# Mutating an antibody Fv against a bacterial iron chaperone

The target was an iron chaperone from Bacilli, possibly a single domain of the full protein. The site lay mainly on two helical stretches, S73 to L82 and D103 to Q118, and on neighbouring loops containing G83, K84, Y85, E99 and P101. It mixed charged side chains with nonpolar ones.

Target sequence: MDNKLEFTTIEEYITQAPAETKAVLQKIRETIQAAVPEATEKISYQMPTFYFEGNLVHFAVAKNHYGFYPAPSGITAVEAKLGKYKYSKGAVQFPINEEVPYDLIREMTLFRLAENKQKAAEKLAKKKKK

Starting Fv, heavy and light variable domains: VH: DVQLQESGPSLVKPSQTLSLTCSVTGDSISLDSVSWIRKFPGNRLEYMGYVSYNKNTHYNPSLKSRISITRDTSKNQYYLDLNSVTTEDTATYYCANDAPEYWGQGTLVTVSA VL: DIVLTQSPATLSVTPGNSVSLSCRASQSIRLFLHWYQQKSHESPRLLIKYAFLLNSGIPSRFSGSGSGTDFTLSINSVETEDFGMYFCQQGVGKSFTFGGGTKLEIK

Co-folded model of the target and the binder:
């Protein structure tokens, strides 16, 4: 699996993913797109990434799970709903053999959008004071 | 569109268990967490609890000894049981999903002897 | 045990004028605040997520602002269909509470 630098778009990433995971990866992508239509797609850290006033979220597929990376604050936003999922400070794992919780992905993404908008507004206010 | 509909009795006697069903229908991407919220006379809203798609629950601490929220994955139905009701439990009961974003129309339950 | 205090309890306004509704939290809830509208005989309607994200289908005359403990819902040029109850709601961790509401009524 030496495919670093072989994809520059989320579409290319999904095209190269294992066949059985492509539909889920596409649905994760579409869930984020629907939540934040104004976000742009890119690749960061060799992962599918959505961007609006900074990185919003990343996602990827591993051997036995999908990884979702909404930053630590995104995990905090839904922590009470994470239940059995394995998660750490800024990442959560969704097992491949189980249905992915698209509602949680949407919620984490929306919180990250609000946080990025708040930070951008704070930057603008500080510039005007100077 | 997602539609939620509450069903159950409109009158319950004190000390009995209040049991309500939330039926979810329509064009949904996936089942989200379903919450139960009630509105008392006087327009006060109280979040009662939720059950997630993977059957994890969270309950308002003030209700924790009396409340149970469950789901039937095969029927897209969610259930609220509230034990040992009193007249203070008279309210309009709503089910809702997501943040909550989509709400049922609500069902008035009166607790009266 | 986070308390949300909404003010004023009632706000009278002539259609066409703008208003602001306040919600204050007893401790910081960062951006974890939602705004709902409830008209007579209707279910609550989500207006604003996470302090200022306008929900789909909500008119652009509605906006939210604030973070931490002080939050505002603003309605530019109030229309007759805007009258009703407005509630703020927070969901930080396991604490899910609503404010007491503000009634928006015609002056």
């Amino acid at each position: 699996m030496d495919n670093k630098l072989e994809f520059t778009t989320i579409e290319e990433y999904i095209t190269q993913a294992p066949a059985e995971t492509k539909a889920v990866l596409q649905k994760i992508r579409e869930t984020i797109q629907a939540a934040v239509p104004e976000a742009t797609e890119k690749i960061s850290y060799q992962m599918p990434t959505f961007y609006f006033e900074g990185n919003l979220v990343h996602f990827a597929v591993a051997k036995n799970h999908y990884g979702f990376y909404p930053a630590p604050s995104g995990i905090t936003a839904v922590e009470a709903k994470l239940g059995k999922y394995k998660y750490s400070k800024g990442a959560v794992q969704f097992p491949i053999n189980e249905e992915v919780p698209y509602d949680l992905i949407r919620e984490m993404t929306l919180f990250r959008l609000a946080e990025n908008k708040q930070k951008a507004a704070e930057k603008l206010a500080k510039k005007k004071k100077k | 569109d997602v539609q939620l509909q509450e069903s159950g009795p409109s009158l319950v006697k004190p000390s009995q268990t209040l049991s309500l069903t939330c039926s979810v229908t329509g064009d949904s991407i996936s089942l989200d967490s379903v919450s139960w919220i009630r509105k008392f006379p006087g327009n006060r809203l109280e979040y009662m609890g939720y059950v997630s798609y993977n059957k994890n629950t969270h309950y308002n601490p003030s209700l924790k000894s009396r409340i149970s929220i469950t789901r039937d994955t095969s029927k897209n139905q969610y259930y609220l049981d509230l034990n040992s009701v009193t007249t203070e439990d008279t309210a309009t009961y709503y089910c809702a999903n997501d943040a909550p974003e989509y709400w049922g129309q609500g069902t008035l339950v009166t607790v009266s002897a | 045990d986070i308390v949300l205090t909404q003010s004023p309890a009632t706000l009278s306004v002539t259609p066409g004028n703008s208003v602001s509704l306040s919600c204050r939290a007893s401790q910081s809830i960062r951006l974890f605040l939602h705004w709902y509208q409830q008209k007579s005989h209707e279910s609550p309607r989500l207006l604003i997520k996470y302090a200022f994200l306008l929900n789909s289908g909500i008119p652009s005359r509605f906006s939210g602002s604030g973070s931490g403990t002080d939050f505002t819902l603003s309605i530019n040029s109030v229309e007759t269909e805007d009258f009703g109850m407005y509630f703020c709601q927070q969901g930080v961790g396991k604490s899910f509470t609503f404010g007491g509401g503000t009634k928006l009524e015609i002056k």

All structures were models, and every statement about binding is a prediction drawn from the modelled interface, with nothing measured. Residues are numbered sequentially along each chain, without an antibody numbering scheme. Each variant was compared with the parent sequence, meaning the best design up to that point.

## Variant 1: heavy-chain S33->Y

Heavy-chain S33, in CDR-H1, only grazed target K81 and D103. With tyrosine there, predicted binding was weaker, and the parent sequence was kept. The variant could not be placed on the target with confidence, so its contacts were unknown. A large aromatic ring may not have fitted the space that serine occupied.

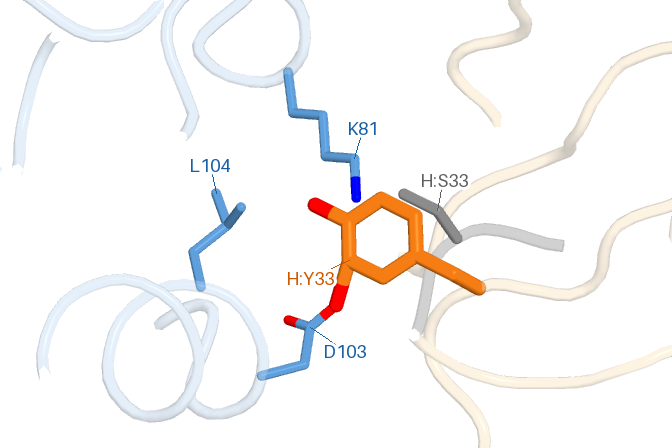
Heavy-chain S33->Y near target K81, D103 and L104, with the old side chain in gray, the new one in orange and target residues in blue. Throughout, dashed lines are the polar contacts of just the one model drawn; only those that persist from model to model count as bonds in the text.

## Variant 2: light-chain L53->I

Light-chain L53, in CDR-L2, lay against target L110, L113, A114 and K117. Isoleucine weakened predicted binding and was dropped. Again the model gave no reliable arrangement of the complex. Isoleucine is as large and as nonpolar as leucine but branches nearer the backbone, which suggested that shape mattered on this patch.

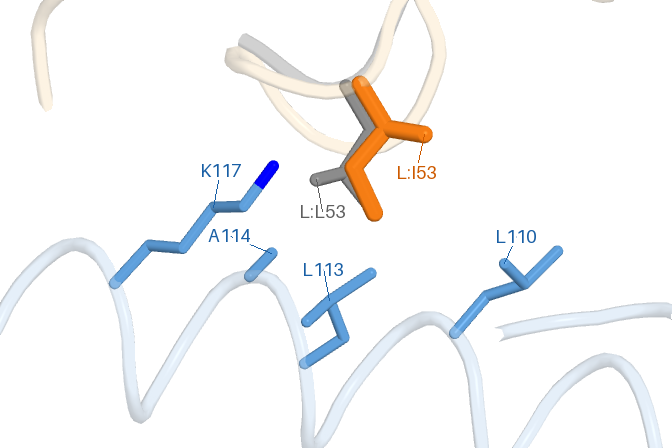
Light-chain L53->I beside target L110, L113, A114 and K117.

## Variant 3: heavy-chain D98->I

Heavy-chain D98, in CDR-H3, formed a salt bridge with target R106 while sitting near the like charge of target D103. Predicted binding was far stronger with isoleucine, and this variant became the parent sequence.

I98 packed against target K81 and D103. Nearby, heavy-chain D32 gained a hydrogen bond to the backbone of target Y102, and heavy-chain N54 took over from heavy-chain Y53 in bonding to target Y85. That tyrosine of the binder left target Y85 and P101 for E99. Relief of charge repulsion, along with nonpolar packing on the lysine's hydrocarbon stem, probably outweighed the lost salt bridge.

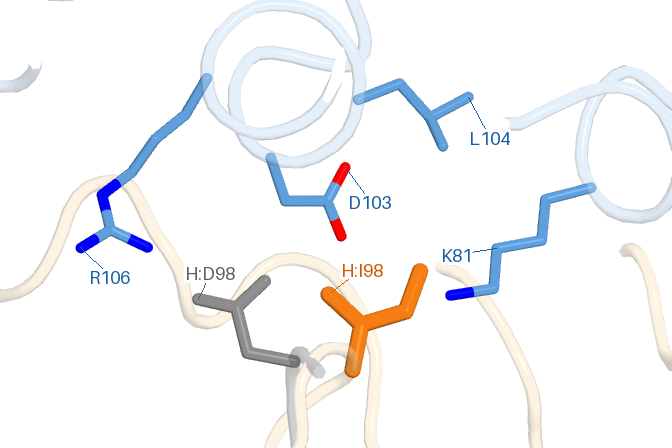
Heavy-chain D98->I among target K81, D103, L104 and R106.

## Variant 4: light-chain F52->I

Light-chain F52, in CDR-L2, rested on target A114, K117 and Q118. The mutation gave stronger predicted binding and was carried forward. I52 touched the same residues, while heavy-chain I98 gained contact with target E107. A smaller aliphatic side chain may have let the Fv settle better against the helix, although the local contacts did not show why.

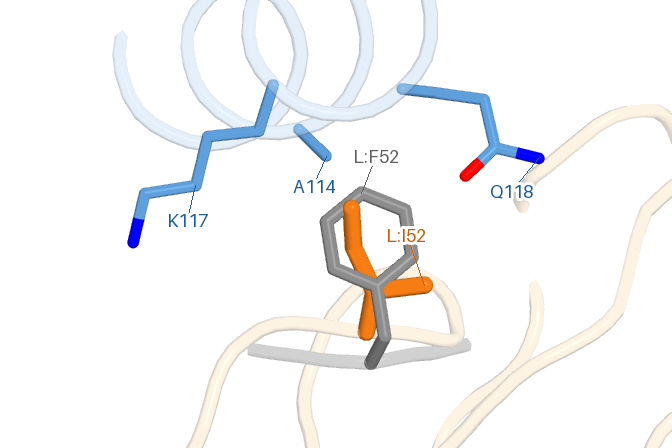
Light-chain F52->I against target A114, K117 and Q118.

## Variant 5: heavy-chain D32->R

Heavy-chain D32, in CDR-H1, hydrogen-bonded to the backbone of target Y102 and pressed against target D103 despite their shared charge. Reversing the charge left predicted binding about the same, so D32 stayed.

R32 formed a salt bridge with target E99 but came near the positive target K27. Heavy-chain I98 also lost contact with target L104 and E107, as did light-chain F96 with target A80. One repulsion had been exchanged for another, and the gains and losses seemed to cancel.

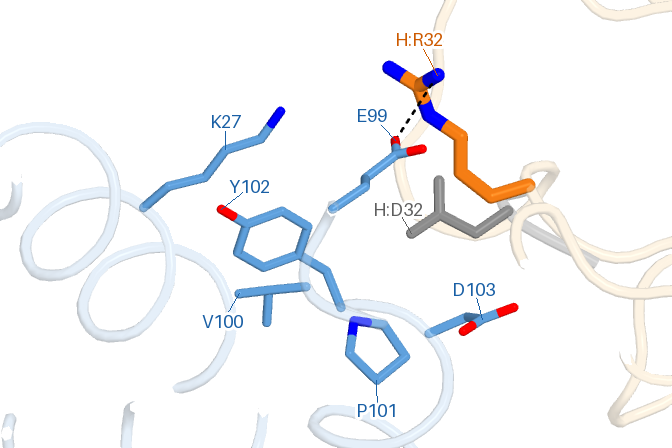
Heavy-chain D32->R with target K27, E99, V100, P101, Y102 and D103.

## Variant 6: heavy-chain I98->Q

In the parent sequence, heavy-chain I98 packed against target K81, D103, L104 and E107, and its backbone hydrogen-bonded to K81. Predicted binding became weaker with glutamine, and isoleucine was retained.

Q98 still touched target K81 and D103 and bonded to the D103 backbone, but the L104 and E107 contacts and the bond to K81 were gone. Heavy-chain S33 lost its hydrogen bonding to target D103, and heavy-chain Y53 left target E99. Since glutamine is also neutral, the position appeared to favor nonpolar character as well as the absence of negative charge.

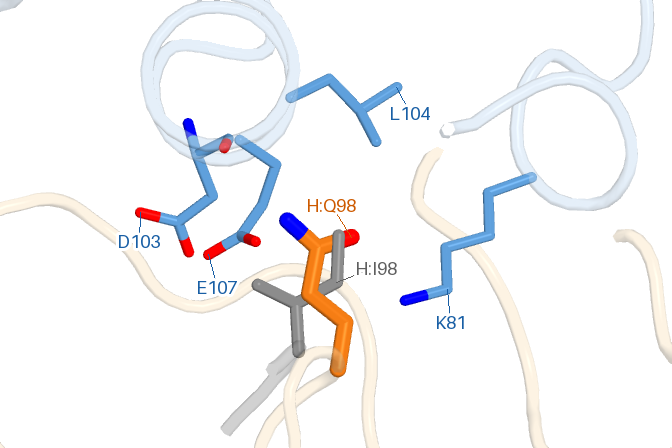
Heavy-chain I98->Q among target K81, D103, L104 and E107.

## Variant 7: heavy-chain N54->H

Heavy-chain N54, in CDR-H2, made a hydrogen bond to target Y85. Histidine brought no real change in predicted binding and was not adopted. H54 lay against Y85 and bonded to target E98 instead, while heavy-chain D32 gained a bond to the backbone of target D103. The new polar contacts were apparently worth about as much as the old one.

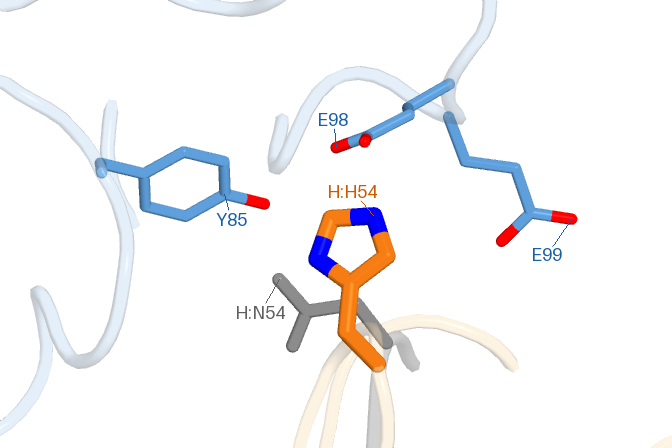
Heavy-chain N54->H near target Y85, E98 and E99.

## Variant 8: light-chain F32->V

Light-chain F32, in CDR-L1, touched target T76, A77 and F111, spanning both helices. Valine made predicted binding stronger and entered the parent sequence.

V32 kept target A77 and F111 but no longer reached T76. Light-chain Y50 gained a hydrogen bond to the backbone of target E107, whereas heavy-chain I98 lost target L104 and E107 and light-chain L31 lost target F111. Removing the ring may have allowed the neighbouring tyrosine a better approach to the helix. The fit seemed to matter more than the extent of contact.

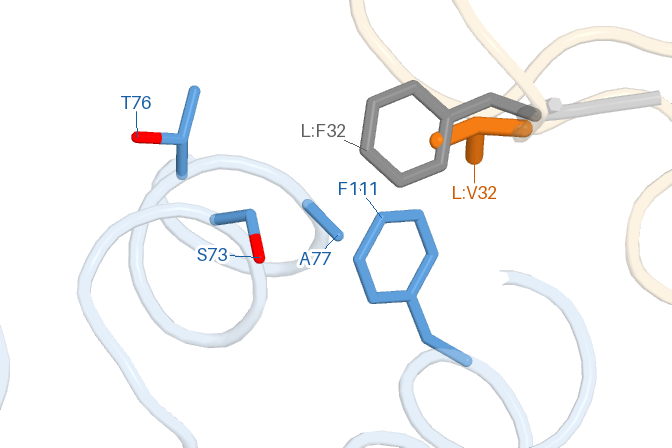
Light-chain F32->V beside target S73, T76, A77 and F111.

## Variant 9: light-chain K49->R

Light-chain K49, a framework residue, formed a salt bridge with target E107, touched L110 and lay near the like charge of R106. Predicted binding was essentially unchanged by arginine, and lysine remained. R49 reproduced these interactions, including the repulsion, which probably explained why the two cations were interchangeable.

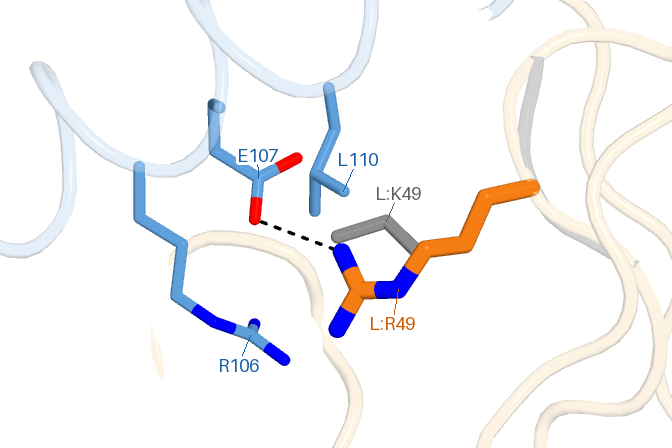
Light-chain K49->R with target R106, E107 and L110.

## Variant 10: light-chain I52->V

By this stage, light-chain I52 rested only on target A114. Shortening it to valine made little difference to predicted binding, so I52 was kept. V52 held the same contact, suggesting that either branched aliphatic residue was enough to cover the alanine.

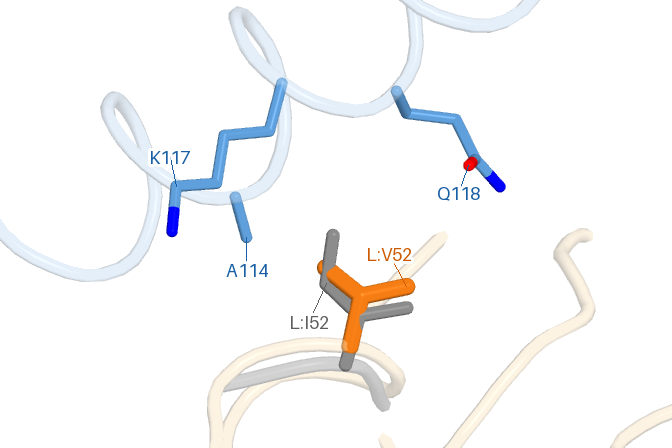
Light-chain I52->V near target A114, K117 and Q118.

## Variant 11: heavy-chain N56->D

Heavy-chain N56, in CDR-H2, lay against target G83. Predicted binding held level with aspartate, and the parent sequence stood. D56 touched target K84 and hydrogen-bonded to its backbone, without forming a salt bridge. At a loop that was probably exposed to water, such a bond may have offered little net gain.

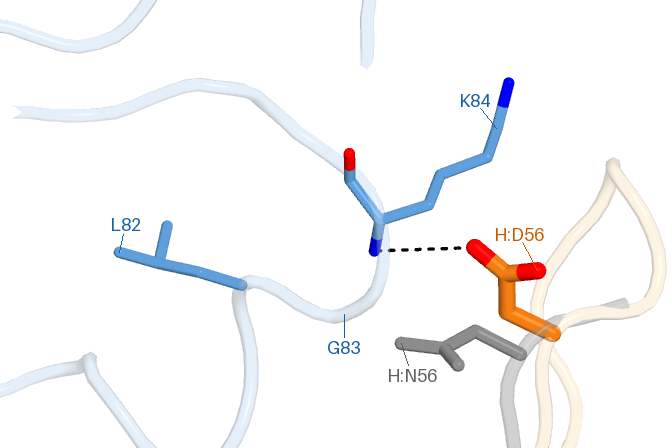
Heavy-chain N56->D by target L82, G83 and K84.

## Variant 12: heavy-chain N56->S

The same heavy-chain asparagine, in contact with target G83, was next replaced by serine. Predicted binding again stayed about where it was, and the mutation was set aside. S56 also bonded to the backbone of target K84, and light-chain L31 regained target F111. The position seemed indifferent to which small polar residue it held.

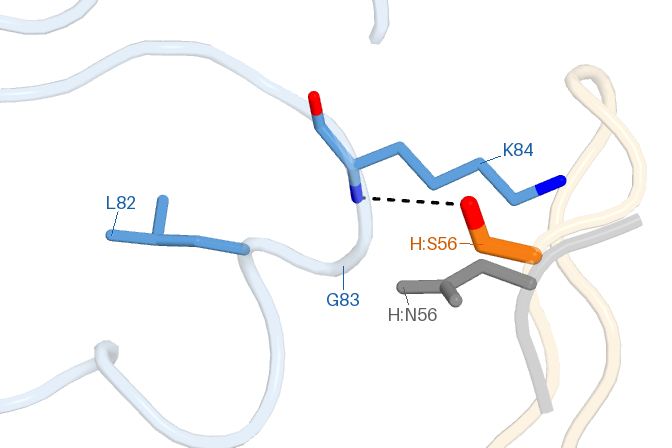
Heavy-chain N56->S by target L82, G83 and K84.

## Variant 13: light-chain V92->I

Light-chain V92, in CDR-L3, made only glancing contact with target A80. The isoleucine variant was comparable to the parent sequence in predicted binding and was not kept. I92 merely brushed target T76 and A80, while light-chain L31 picked up target F111 and light-chain I52 picked up target Q118. The added carbon was probably too peripheral to matter.

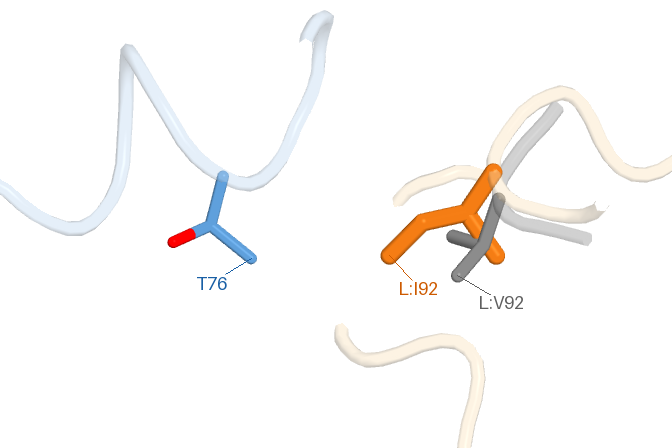
Light-chain V92->I near target T76.

## Variant 14: heavy-chain N54->H

This mutation was repeated on the parent sequence that now carried light-chain V32, in which heavy-chain N54 only skimmed target K84 and Y85. No appreciable shift in predicted binding followed, and N54 stayed. H54 had only marginal contact with target K84, Y85 and E99. Its earlier bond to target E98 did not recur, suggesting that this loop contact was loosely held.

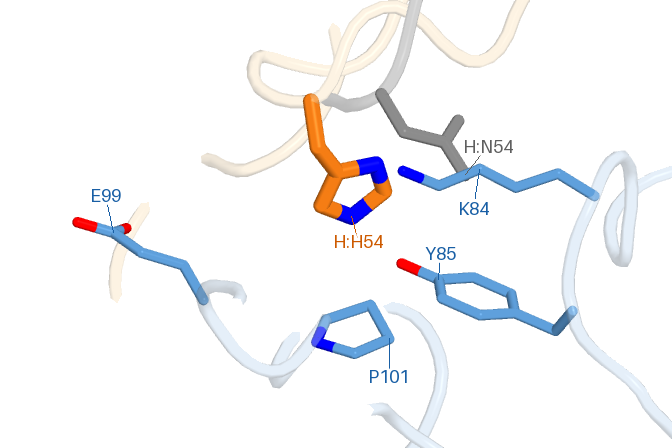
Heavy-chain N54->H near target K84, Y85, E99 and P101.

## Variant 15: light-chain L53->W

Light-chain L53 sat on target L110, L113 and A114. With tryptophan, predicted binding was far weaker, and leucine was retained.

W53 touched the same residues, but the Fv shifted on the target. Heavy-chain Y50 lost target K81, heavy-chain Y53 lost target E99, and heavy-chain D32 moved away from the charge of target D103. New contacts formed from heavy-chain N54 to the target G83 backbone, heavy-chain I98 to target A80, and light-chain Y50 to target E107. The bulky indole probably levered the binder out of position. Together with the isoleucine result, this pointed to a patch selective for both size and shape.

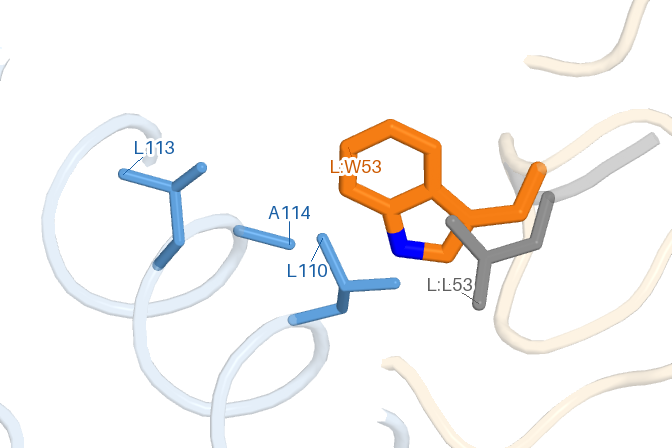
Light-chain L53->W against target L110, L113 and A114, with the old binder superimposed on the new pose.

## Variant 16: heavy-chain Y50->W

Heavy-chain Y50, in CDR-H2, packed against target K81 and hydrogen-bonded to the backbone of target A80. Tryptophan left predicted binding much as before and was not carried forward. W50 kept the lysine contact but lost the hydrogen bond, while heavy-chain N54 gained one to target E98. Either ring could apparently cover the lysine's stem, and the new bond may have offset the lost one.

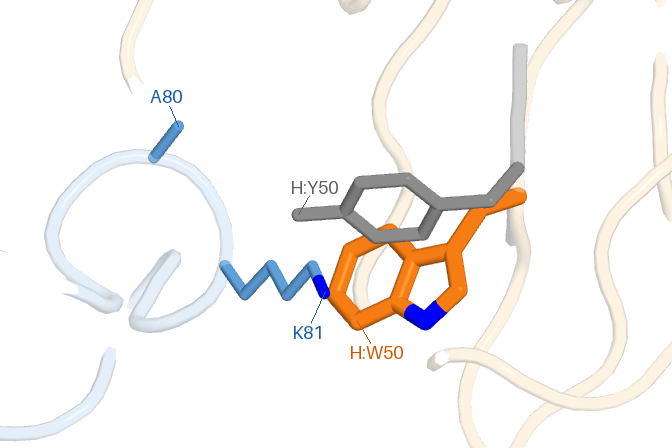
Heavy-chain Y50->W beside target A80 and K81.

## Variant 17: heavy-chain N56->T

Heavy-chain N56, still resting on target G83, was changed to threonine. Predicted binding was similar, so the parent sequence was kept. T56 scarcely reached target G83 and K84, and light-chain L31 again picked up target F111. As with aspartate and serine, little seemed to depend on this side chain.

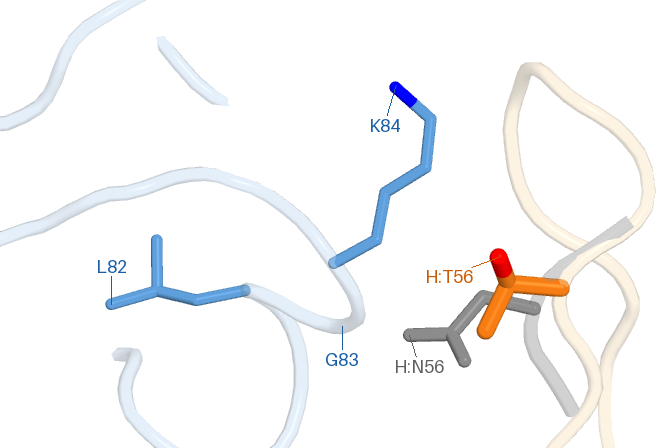
Heavy-chain N56->T by target L82, G83 and K84.

## The final design

The best design carried heavy-chain D98->I, light-chain F52->I and light-chain F32->V. Its predicted binding was far stronger than that of the starting Fv, and its interface was modelled with confidence.

Final sequence: VH: DVQLQESGPSLVKPSQTLSLTCSVTGDSISLDSVSWIRKFPGNRLEYMGYVSYNKNTHYNPSLKSRISITRDTSKNQYYLDLNSVTTEDTATYYCANIAPEYWGQGTLVTVSA VL: DIVLTQSPATLSVTPGNSVSLSCRASQSIRLVLHWYQQKSHESPRLLIKYAILLNSGIPSRFSGSGSGTDFTLSINSVETEDFGMYFCQQGVGKSFTFGGGTKLEIK

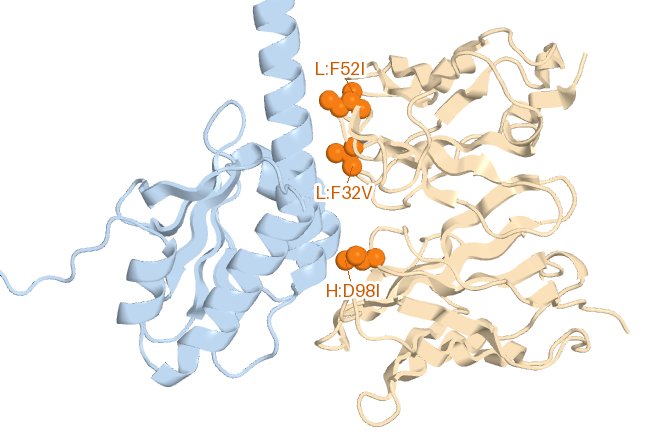
The final complex, with the target in pale blue, the binder in pale orange and the side chains that differ from the start as orange spheres.

## What the predictions favored at this site

The predictions favored a nonpolar residue at heavy-chain 98, against target K81 and D103. Isoleucine there gave the largest predicted gain and outperformed both aspartate and glutamine. Target R106 still had a salt-bridge partner in the final model, heavy-chain E101.

On the helical surface formed by target A77, L110, F111, L113 and A114, they favored modest aliphatic side chains: valine at light-chain 32, isoleucine or valine at light-chain 52, and specifically leucine at light-chain 53. Light-chain Y50, never mutated, packed on this surface and hydrogen-bonded to target E107. Lysine or arginine at light-chain 49 paired with that glutamate, and tyrosine or tryptophan at heavy-chain 50 covered target K81.

The mutations tried at heavy-chain 32, 54 and 56 and light-chain 92 changed little, even when they made new hydrogen bonds or a salt bridge. The predictions argued against an acidic or polar amide side chain at heavy-chain 98, tyrosine at heavy-chain 33, phenylalanine at light-chain 32 or 52, and isoleucine or, above all, tryptophan at light-chain 53.